# Fitting a nanobody to a YkgJ family protein

The starting design is a nanobody modelled against a YkgJ family cysteine cluster protein from Desulfonauticus, possibly just one domain of it.

Target: MPACKRCAKCCETSPPTLHQEDKELVIQKIIARDKLLTLRQGEVVFEHSSQQYLVLKEELIKIRTENSKCIFLEQNSCSIYQNRPIECKNFFCSQPQNLLNIQYKNLLHRLDIIKRKSALGEIIQEHERICNLHKIKKYLKEKNIKKVEDALYFDFNIREYLKNKLELKDSILNFYFGRPLEKVLDLIKPFLR

Starting nanobody: QVQLQESGGGLVQAGGSLRLSCTYSGQTSSIVALGWFRQAPGKERETVATIEYVDGDTQYADAVKGRFTISRDNAKDTVYLEMNSLKPEDTAVYYCASLYVSNGINLERNWGQGTQVTVSS

Predicted complex (target, then binder):
Amino acid sequence: MPACKRCAKCCETSPPTLHQEDKELVIQKIIARDKLLTLRQGEVVFEHSSQQYLVLKEELIKIRTENSKCIFLEQNSCSIYQNRPIECKNFFCSQPQNLLNIQYKNLLHRLDIIKRKSALGEIIQEHERICNLHKIKKYLKEKNIKKVEDALYFDFNIREYLKNKLELKDSILNFYFGRPLEKVLDLIKPFLR
Amino acid sequence: QVQLQESGGGLVQAGGSLRLSCTYSGQTSSIVALGWFRQAPGKERETVATIEYVDGDTQYADAVKGRFTISRDNAKDTVYLEMNSLKPEDTAVYYCASLYVSNGINLERNWGQGTQVTVSS
């Protein structure tokens, strides 16, 4: 029978992705929203199974890291061990194949947690319409600078508004809206046509 | 981390040719794209040519199309810039850069130290 040896190697390798099975951990605030990061559709990640990059076709909600370690790793122990996400429960150092069986299946999305018709849910949906990475890459290729600037302006202004009016931290904003669009584009724009 | 080292710069006469090399090392399987950039005195750094790591798709700045070629040798972990029909306007410090994923999810860009290319009349 495989068992976790509590060696912490998985906590230092890659942050777990949340799946639908993990929804209640977030709703009940066992995993607070400011401990999460959204990687939006069109962002790039490294895929260990293929040993190369992957452009996301679907958003991922991941647990944040600090200093390249899972934010819940404390002194070689997981502070939420009994309430680990399903990826952590299915991963054993002796049987890493279990993670591959669930990877990218039944993913948790922001709007599974945040009601679509709430004010925040509507802002998230509007942000996705304006700041869609596939649209922005298309605008860059077409040299439609105005549309790119409009998206950058919207992303910056909504984050600044929420920080200033509601004192929200960057960590919670990165859950709501993903990484700041300017930072993503600064990295990729020099490499796009 | 991905480390980059450029070589091959120098002085060349207008109309001449030069080949730049950039050796990359470290976590090279996480590379998304490689590129050559340049910065002339008093100007901003600009894209010269890029190559996607897996697909090999290339891009060139308009000013260098037809004259410069970017290529990669997987066996040597090296990206090249072959520069032909050089003009004085091509005089700049040339930088190699990589776009890569660190820690599984963090997109990052690294630069080499640069190599000087000077094209005389």

The nanobody's CDR3 loop reaches across the target's Phe46, Arg179 and Leu187, while CDR1, CDR2 and framework side chains gather around the target's Tyr53 and Phe191. Nothing here is measured in a laboratory: both the structures and the effects of changing them are computed.

Numbering is sequential along each chain, and residues belong to the nanobody unless marked as the target's. Each step is compared with the reference, the best design so far, and its replacements carry forward only if it improves on that design.

## The face against target Tyr53 and Phe191

Ala33 in CDR1 rests on target Phe191, Glu52 in CDR2 grazes target Tyr53, and Ser102 in CDR3 has no steady partner. If the reference acquires p.Ala33Gly + p.Glu52Gln + p.Ser102Glu, which way does predicted binding move?

Sharply downward. No reliable pose emerges, so contacts cannot identify the cause.

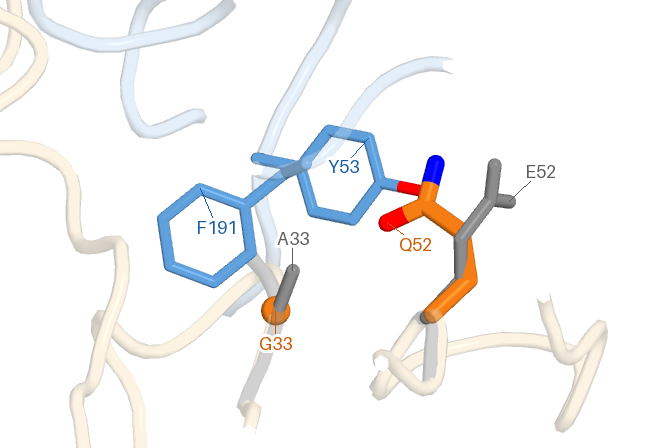
Replacements p.Ala33Gly + p.Glu52Gln on the earlier pose beside target Tyr53 and Phe191, with old side chains gray, new ones orange and target residues blue. Here and below, any dashes link polar atoms that lie close in one sampled model; the text counts only contacts that most of the models share.

With the same starting contacts, what verdict would you give p.Ala33Gly + p.Glu52Gln alone?

Unfavourable; predicted binding falls. Gly33 and Gln52 only brush target Tyr53 and Phe191, and Phe37 loses the latter. Removing alanine's methyl group plausibly loosens the packing around that ring. The drop is smaller than before, so Glu102 appears costly in this background.

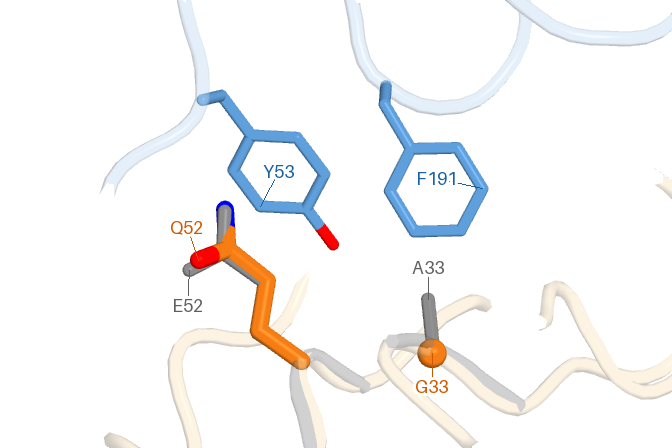
Replacements p.Ala33Gly + p.Glu52Gln near target Tyr53 and Phe191.

Ile31 and Glu52 skim target Tyr53, and Ser98 skims target Phe191. Should you expect p.Ile31Phe + p.Glu52Leu + p.Ser98Asp to change binding?

Yes, much for the worse in the prediction, with no dependable pose. A charge near the hydrophobic Phe191 of the target is one possible cause.

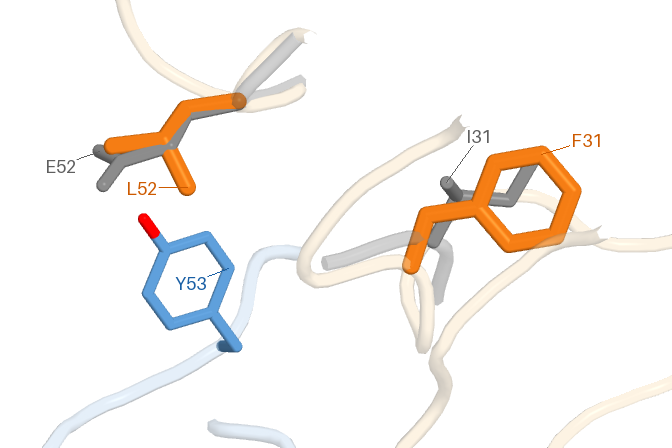
Replacements p.Ile31Phe + p.Glu52Leu on the earlier pose beside target Tyr53.

Glu52 still grazes target Tyr53, while Asp55 and Ser102 lack steady partners. Suppose the reference takes p.Glu52Gln + p.Asp55Thr + p.Ser102Glu: where does predicted binding go?

Upward, and this becomes the reference. The pose shifts: Gln52 packs and hydrogen-bonds with target Tyr53, and Glu102 hydrogen-bonds to target Thr65 and meets target Ser68. Thr55 has no stable contact. A neutral amide may suit the tyrosine better than a charge. Gln52 and Glu102 also appear in the first step, so their value seems to depend on keeping Ala33, gaining Thr55, or both.

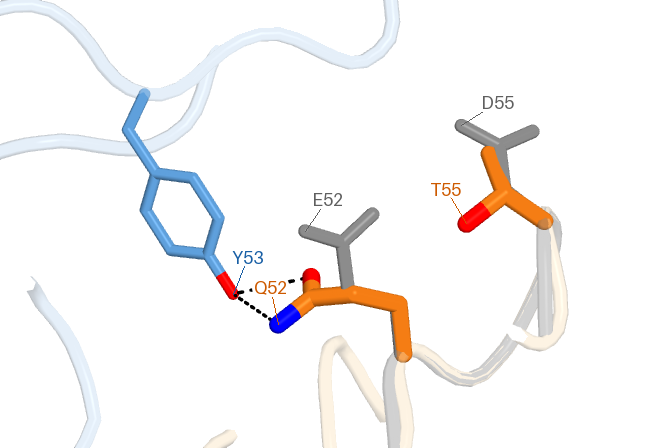
Replacements p.Glu52Gln + p.Asp55Thr near target Tyr53.

## CDR3 along the target's Leu187 helix

Asn106 lies against target Leu39. Arg109 forms a salt bridge and a hydrogen bond with target Asp186 and touches target Pro190. How would you judge p.Asn106Pro + p.Arg109Ile?

Favourable; predicted binding rises, and both replacements stay. Pro106 meets target Val44, and its backbone hydrogen-bonds to target Arg179. Ile109 covers the target's Leu187, Pro190 and Phe191. Burying that nonpolar surface may outweigh the lost salt bridge, and proline may stiffen the loop, but their shares cannot be separated.

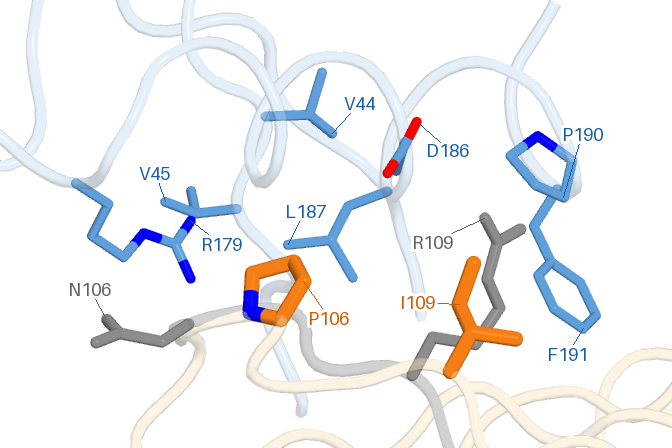
Replacements p.Asn106Pro + p.Arg109Ile among target Val44, Arg179, Asp186, Leu187, Pro190 and Phe191.

Ile109 now fills that patch, and Gln27 in CDR1 has no lasting contact. Would p.Gln27Lys + p.Ile109Val leave binding intact or change it?

The prediction changes for the better, giving a new reference. Lys27 hydrogen-bonds to target Ser68, and Val109 keeps isoleucine's partners. Leu99 gains target Leu192, and Asn103 bonds to the backbone of target Thr13. Lysine's reach, a snugger fit by valine, or both could explain the gain.

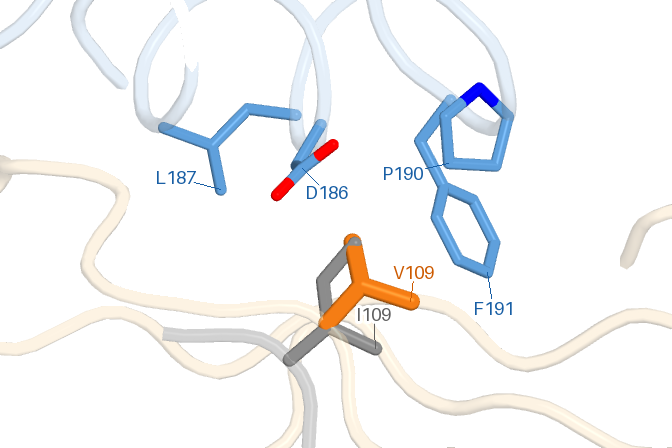
Replacement p.Ile109Val beside target Asp186, Leu187, Pro190 and Phe191.

## The aromatic residues and their rim

Val32 sits on target Phe46 and Tyr53, Val54 touches target Gln51, and Leu107 skims target Arg179, Lys183 and Leu187. Which direction would predicted binding take with p.Val32Ile + p.Val54Ile + p.Leu107Met?

Downward. Both isoleucines keep the valines' partners, and the Met107 backbone hydrogen-bonds to target Lys183. These contacts do not explain the decline.

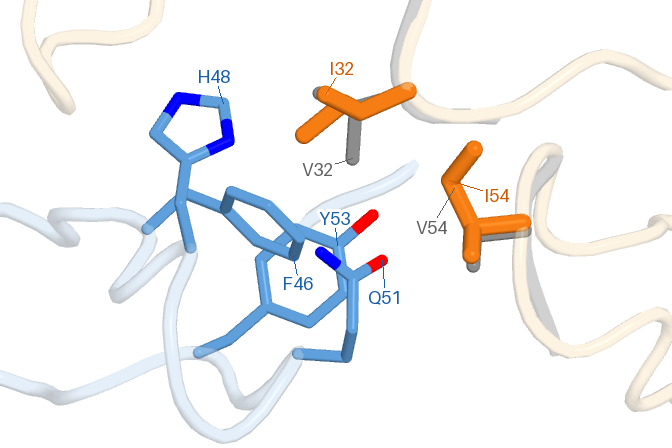
Replacements p.Val32Ile + p.Val54Ile near target Phe46, Gln51 and Tyr53.

Lys27 hydrogen-bonds to target Ser68, and Ala97 in CDR3 touches target Phe191. What is your verdict on p.Lys27Thr + p.Ala97Ser?

Strongly unfavourable for predicted binding. Thr27 loses the bond, while Ser97 stays against the ring. Threonine is probably too short, and a hydroxyl may suit an aromatic neighbour less well than alanine does.

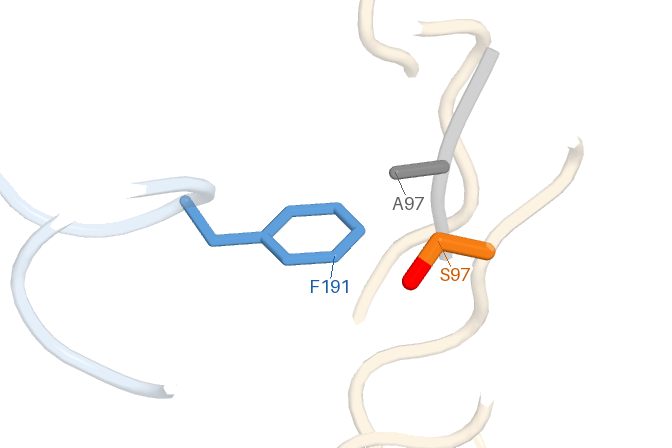
Replacement p.Ala97Ser beside target Phe191.

Leu99 lies among target Tyr53, Phe191 and Leu192, and Val109 covers target Leu187, Pro190 and Phe191. Should binding be expected to hold under p.Leu99Met + p.Val109Pro?

No, it is predicted to worsen greatly. The pose shifts, Met99 only grazes target Tyr53, and Pro109 has no steady partner. The nanobody appears to lose much of its hydrophobic footing.

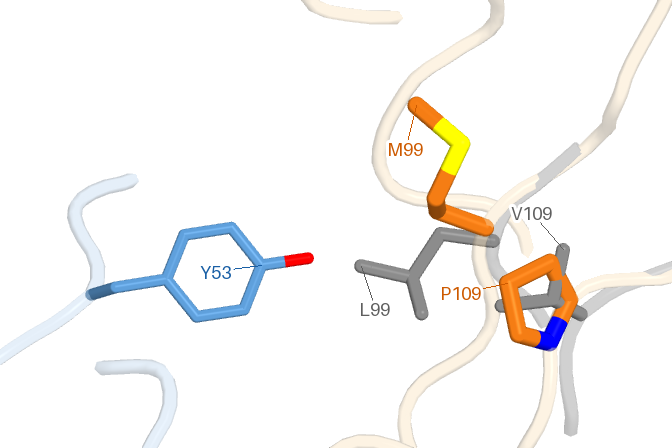
Replacements p.Leu99Met + p.Val109Pro near target Tyr53.

Glu102 now hydrogen-bonds to target Ser68, and Val109 holds its nonpolar patch. If the reference gains p.Glu102Gly + p.Val109Leu, how does predicted binding move?

Steeply down. Gly102 makes no stable contact, and Leu109 retains only target Phe191. Valine and isoleucine, which branch close to the backbone, may fit here better, although the lost glutamate could matter as much.

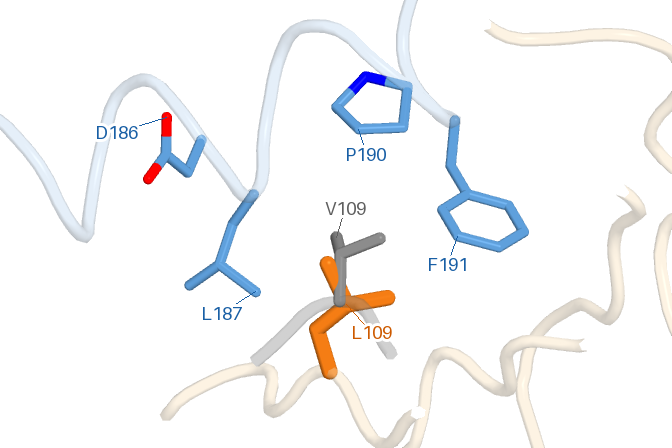
Replacement p.Val109Leu beside target Asp186, Leu187, Pro190 and Phe191.

Val54 touches target Gln51, and Leu99 bridges target Tyr53, Phe191 and Leu192. How would you rate p.Val54Trp + p.Leu99Met?

Very unfavourable; computed binding drops. Trp54 adds target Phe46, but Met99 misses target Leu192 and Gln52 loses its bond to target Tyr53. Both methionine variants fare poorly, suggesting that leucine's shape matters, though neither isolates it.

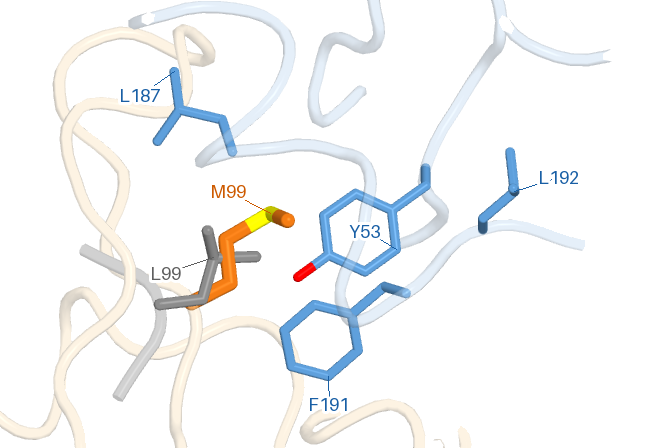
Replacement p.Leu99Met among target Tyr53, Leu187, Phe191 and Leu192.

## The loops from target Thr13 to Leu192

Alongside Leu99 and its hydrophobic partners, Val101 brushes target Phe46 and His48, while Asn103 bonds to the target's Thr13 backbone and touches its Pro15. Would p.Leu99Gly + p.Val101Thr + p.Asn103Asp alter binding?

Yes, heavily for the worse as modelled, and no trustworthy pose remains. Glycine presumably leaves a cavity, and aspartate lacks asparagine's side-chain hydrogen-bond donor.

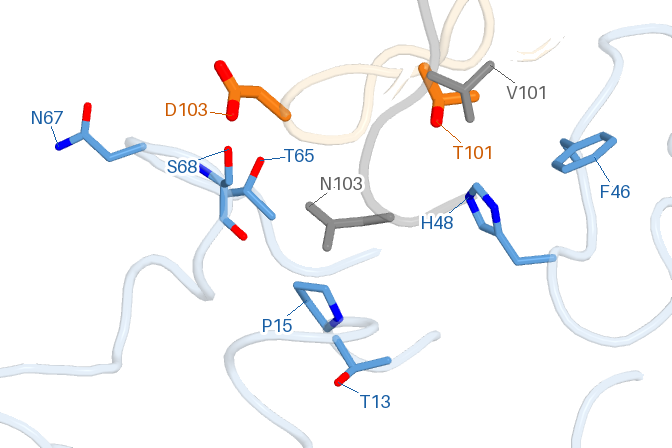
Replacements p.Val101Thr + p.Asn103Asp on the earlier pose near target Thr13, Pro15, Phe46 and His48.

Val32 rests on target Phe46 and Tyr53, Gly35 grazes target Phe191, and Gly104 pairs backbone to backbone with target Phe46. Where would p.Val32Leu + p.Gly35Val + p.Gly104Thr send predicted binding?

Far downward. Leu32 keeps its partners in a shifted pose, Val35 meets target Pro190, and Thr104 touches target Ser14 and His48 without the backbone pairing. Ala33 and Phe37 leave target Phe191. The glycines probably permit a close approach that side chains obstruct.

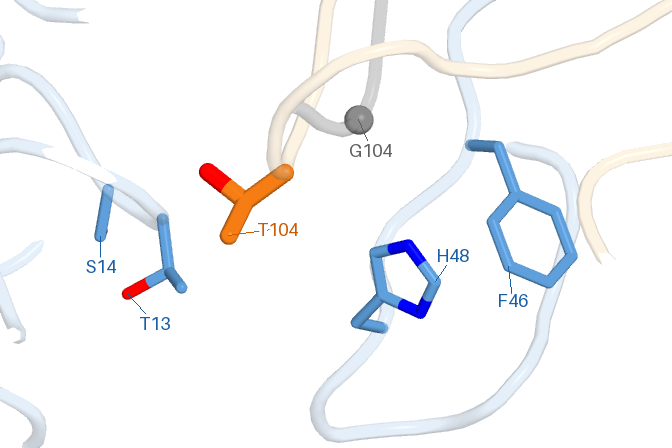
Replacement p.Gly104Thr among target Thr13, Ser14, Phe46 and His48.

Leu34 in CDR1 hardly reaches target Phe191, and Asn103 engages target Thr13 and Pro15. What verdict fits p.Leu34His + p.Asn103His?

Markedly unfavourable in the prediction. Yet His103 spreads across target Glu12 to Pro15, Thr65 and Ser68, bonding to the target's backbone. His34 remains peripheral, while Leu99 and Pro106 lose target Leu192. Gains at the rim may cost central packing, or His34 may disturb the nanobody's core.

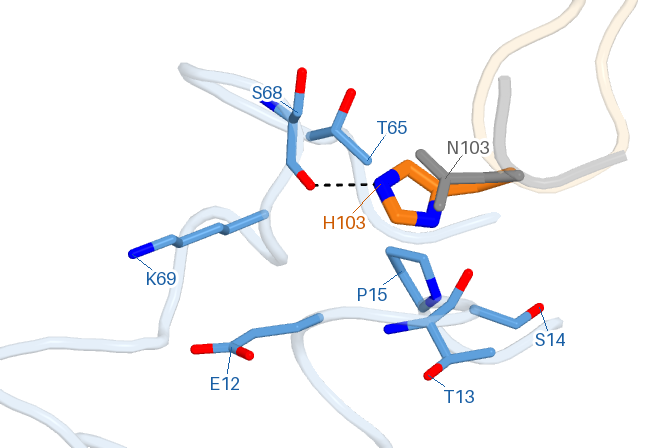
Replacement p.Asn103His near target Glu12 to Pro15, Thr65 and Ser68.

Gln52 packs and hydrogen-bonds with target Tyr53, and Val54 touches target Gln51. Do you expect p.Gln52Tyr + p.Val54Asp to preserve binding or change it?

Predicted binding becomes much worse, without a credible pose. Tyrosine may crowd the target's ring, while aspartate puts a charge at a packing contact.

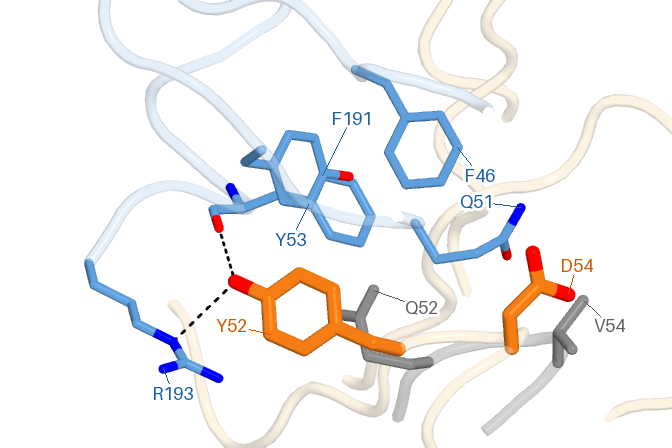
Replacements p.Gln52Tyr + p.Val54Asp on the earlier pose near target Phe46, Gln51 and Tyr53.

Leu34 and Gly35 skim target Phe191, and Leu107 skims target Arg179, Lys183 and Leu187. Given p.Leu34Ile + p.Gly35Thr + p.Leu107Pro, which way does predicted binding turn?

Sharply down, with no convincing pose. Since the old contacts are faint, crowding at position 35 or a distorted CDR3 backbone seems a likelier cause than their loss.

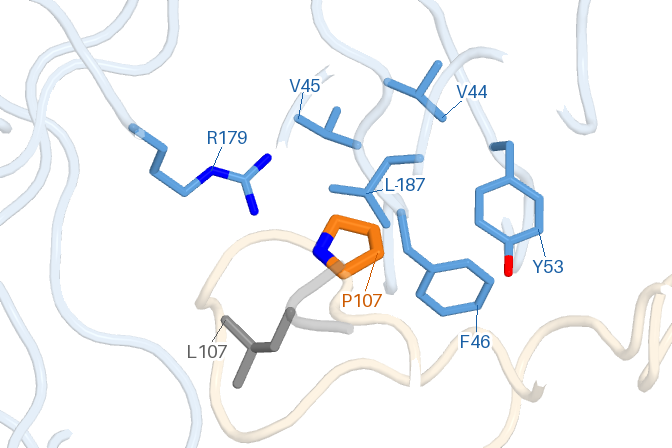
Replacement p.Leu107Pro on the earlier pose near target Val44, Arg179 and Leu187.

Val54 touches target Gln51, while Pro106 nestles against target Val44, Leu187 and Leu192 and bonds through its backbone to target Arg179. How would you judge p.Val54Ile + p.Pro106Asn?

Highly unfavourable for predicted binding. Ile54 scarcely reaches target Gln51, and Asn106 returns to target Leu39, giving up proline's contacts. This supports a role for proline, although Ile54 also appears in an earlier decline.

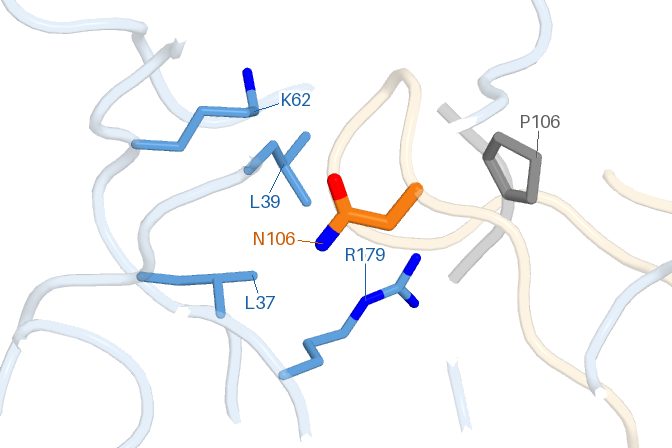
Replacement p.Pro106Asn near target Leu37, Leu39, Lys62 and Arg179.

## What the target wants

The best design carries p.Gln27Lys + p.Glu52Gln + p.Asp55Thr + p.Ser102Glu + p.Asn106Pro + p.Arg109Val. It is predicted to bind far better than the start, with a confidently modelled interface.

Final nanobody: QVQLQESGGGLVQAGGSLRLSCTYSGKTSSIVALGWFRQAPGKERETVATIQYVTGDTQYADAVKGRFTISRDNAKDTVYLEMNSLKPEDTAVYYCASLYVENGIPLEVNWGQGTQVTVSS

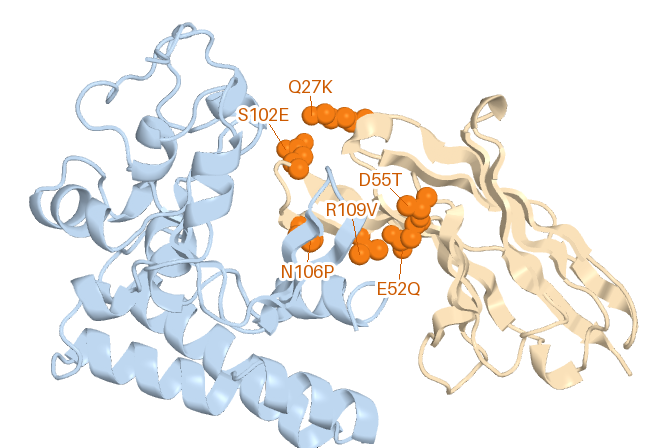
The final complex, with the target pale blue, the nanobody pale orange and changed side chains as orange spheres.

The predictions favor close nonpolar packing over the target's Leu187, Pro190, Phe191 and Leu192. Small Ala33 and Ala97, aromatic Phe37, branched Leu99 and Val109, and rigid Pro106 supply it. Val32 covers target Phe46 and Tyr53, Val54 and Thr55 meet target Gln51, and Ile105 meets target Leu39 and Lys62.

Around this core, they favor well-placed hydrogen bonds: Gln52 to target Tyr53, Lys27 and Glu102 to target Ser68, Asn103 to the target's Thr13 backbone, and the Gly104 backbone to that of target Phe46.

Every step changes several residues, so individual rules remain inferences. With that caution, the predictions argue against adding side chains at 35 or 104, enlarging 32 or 54, stripping 33 or 99 to glycine, placing polar groups at 97 or 98, and trading central packing for extra contacts at the rim.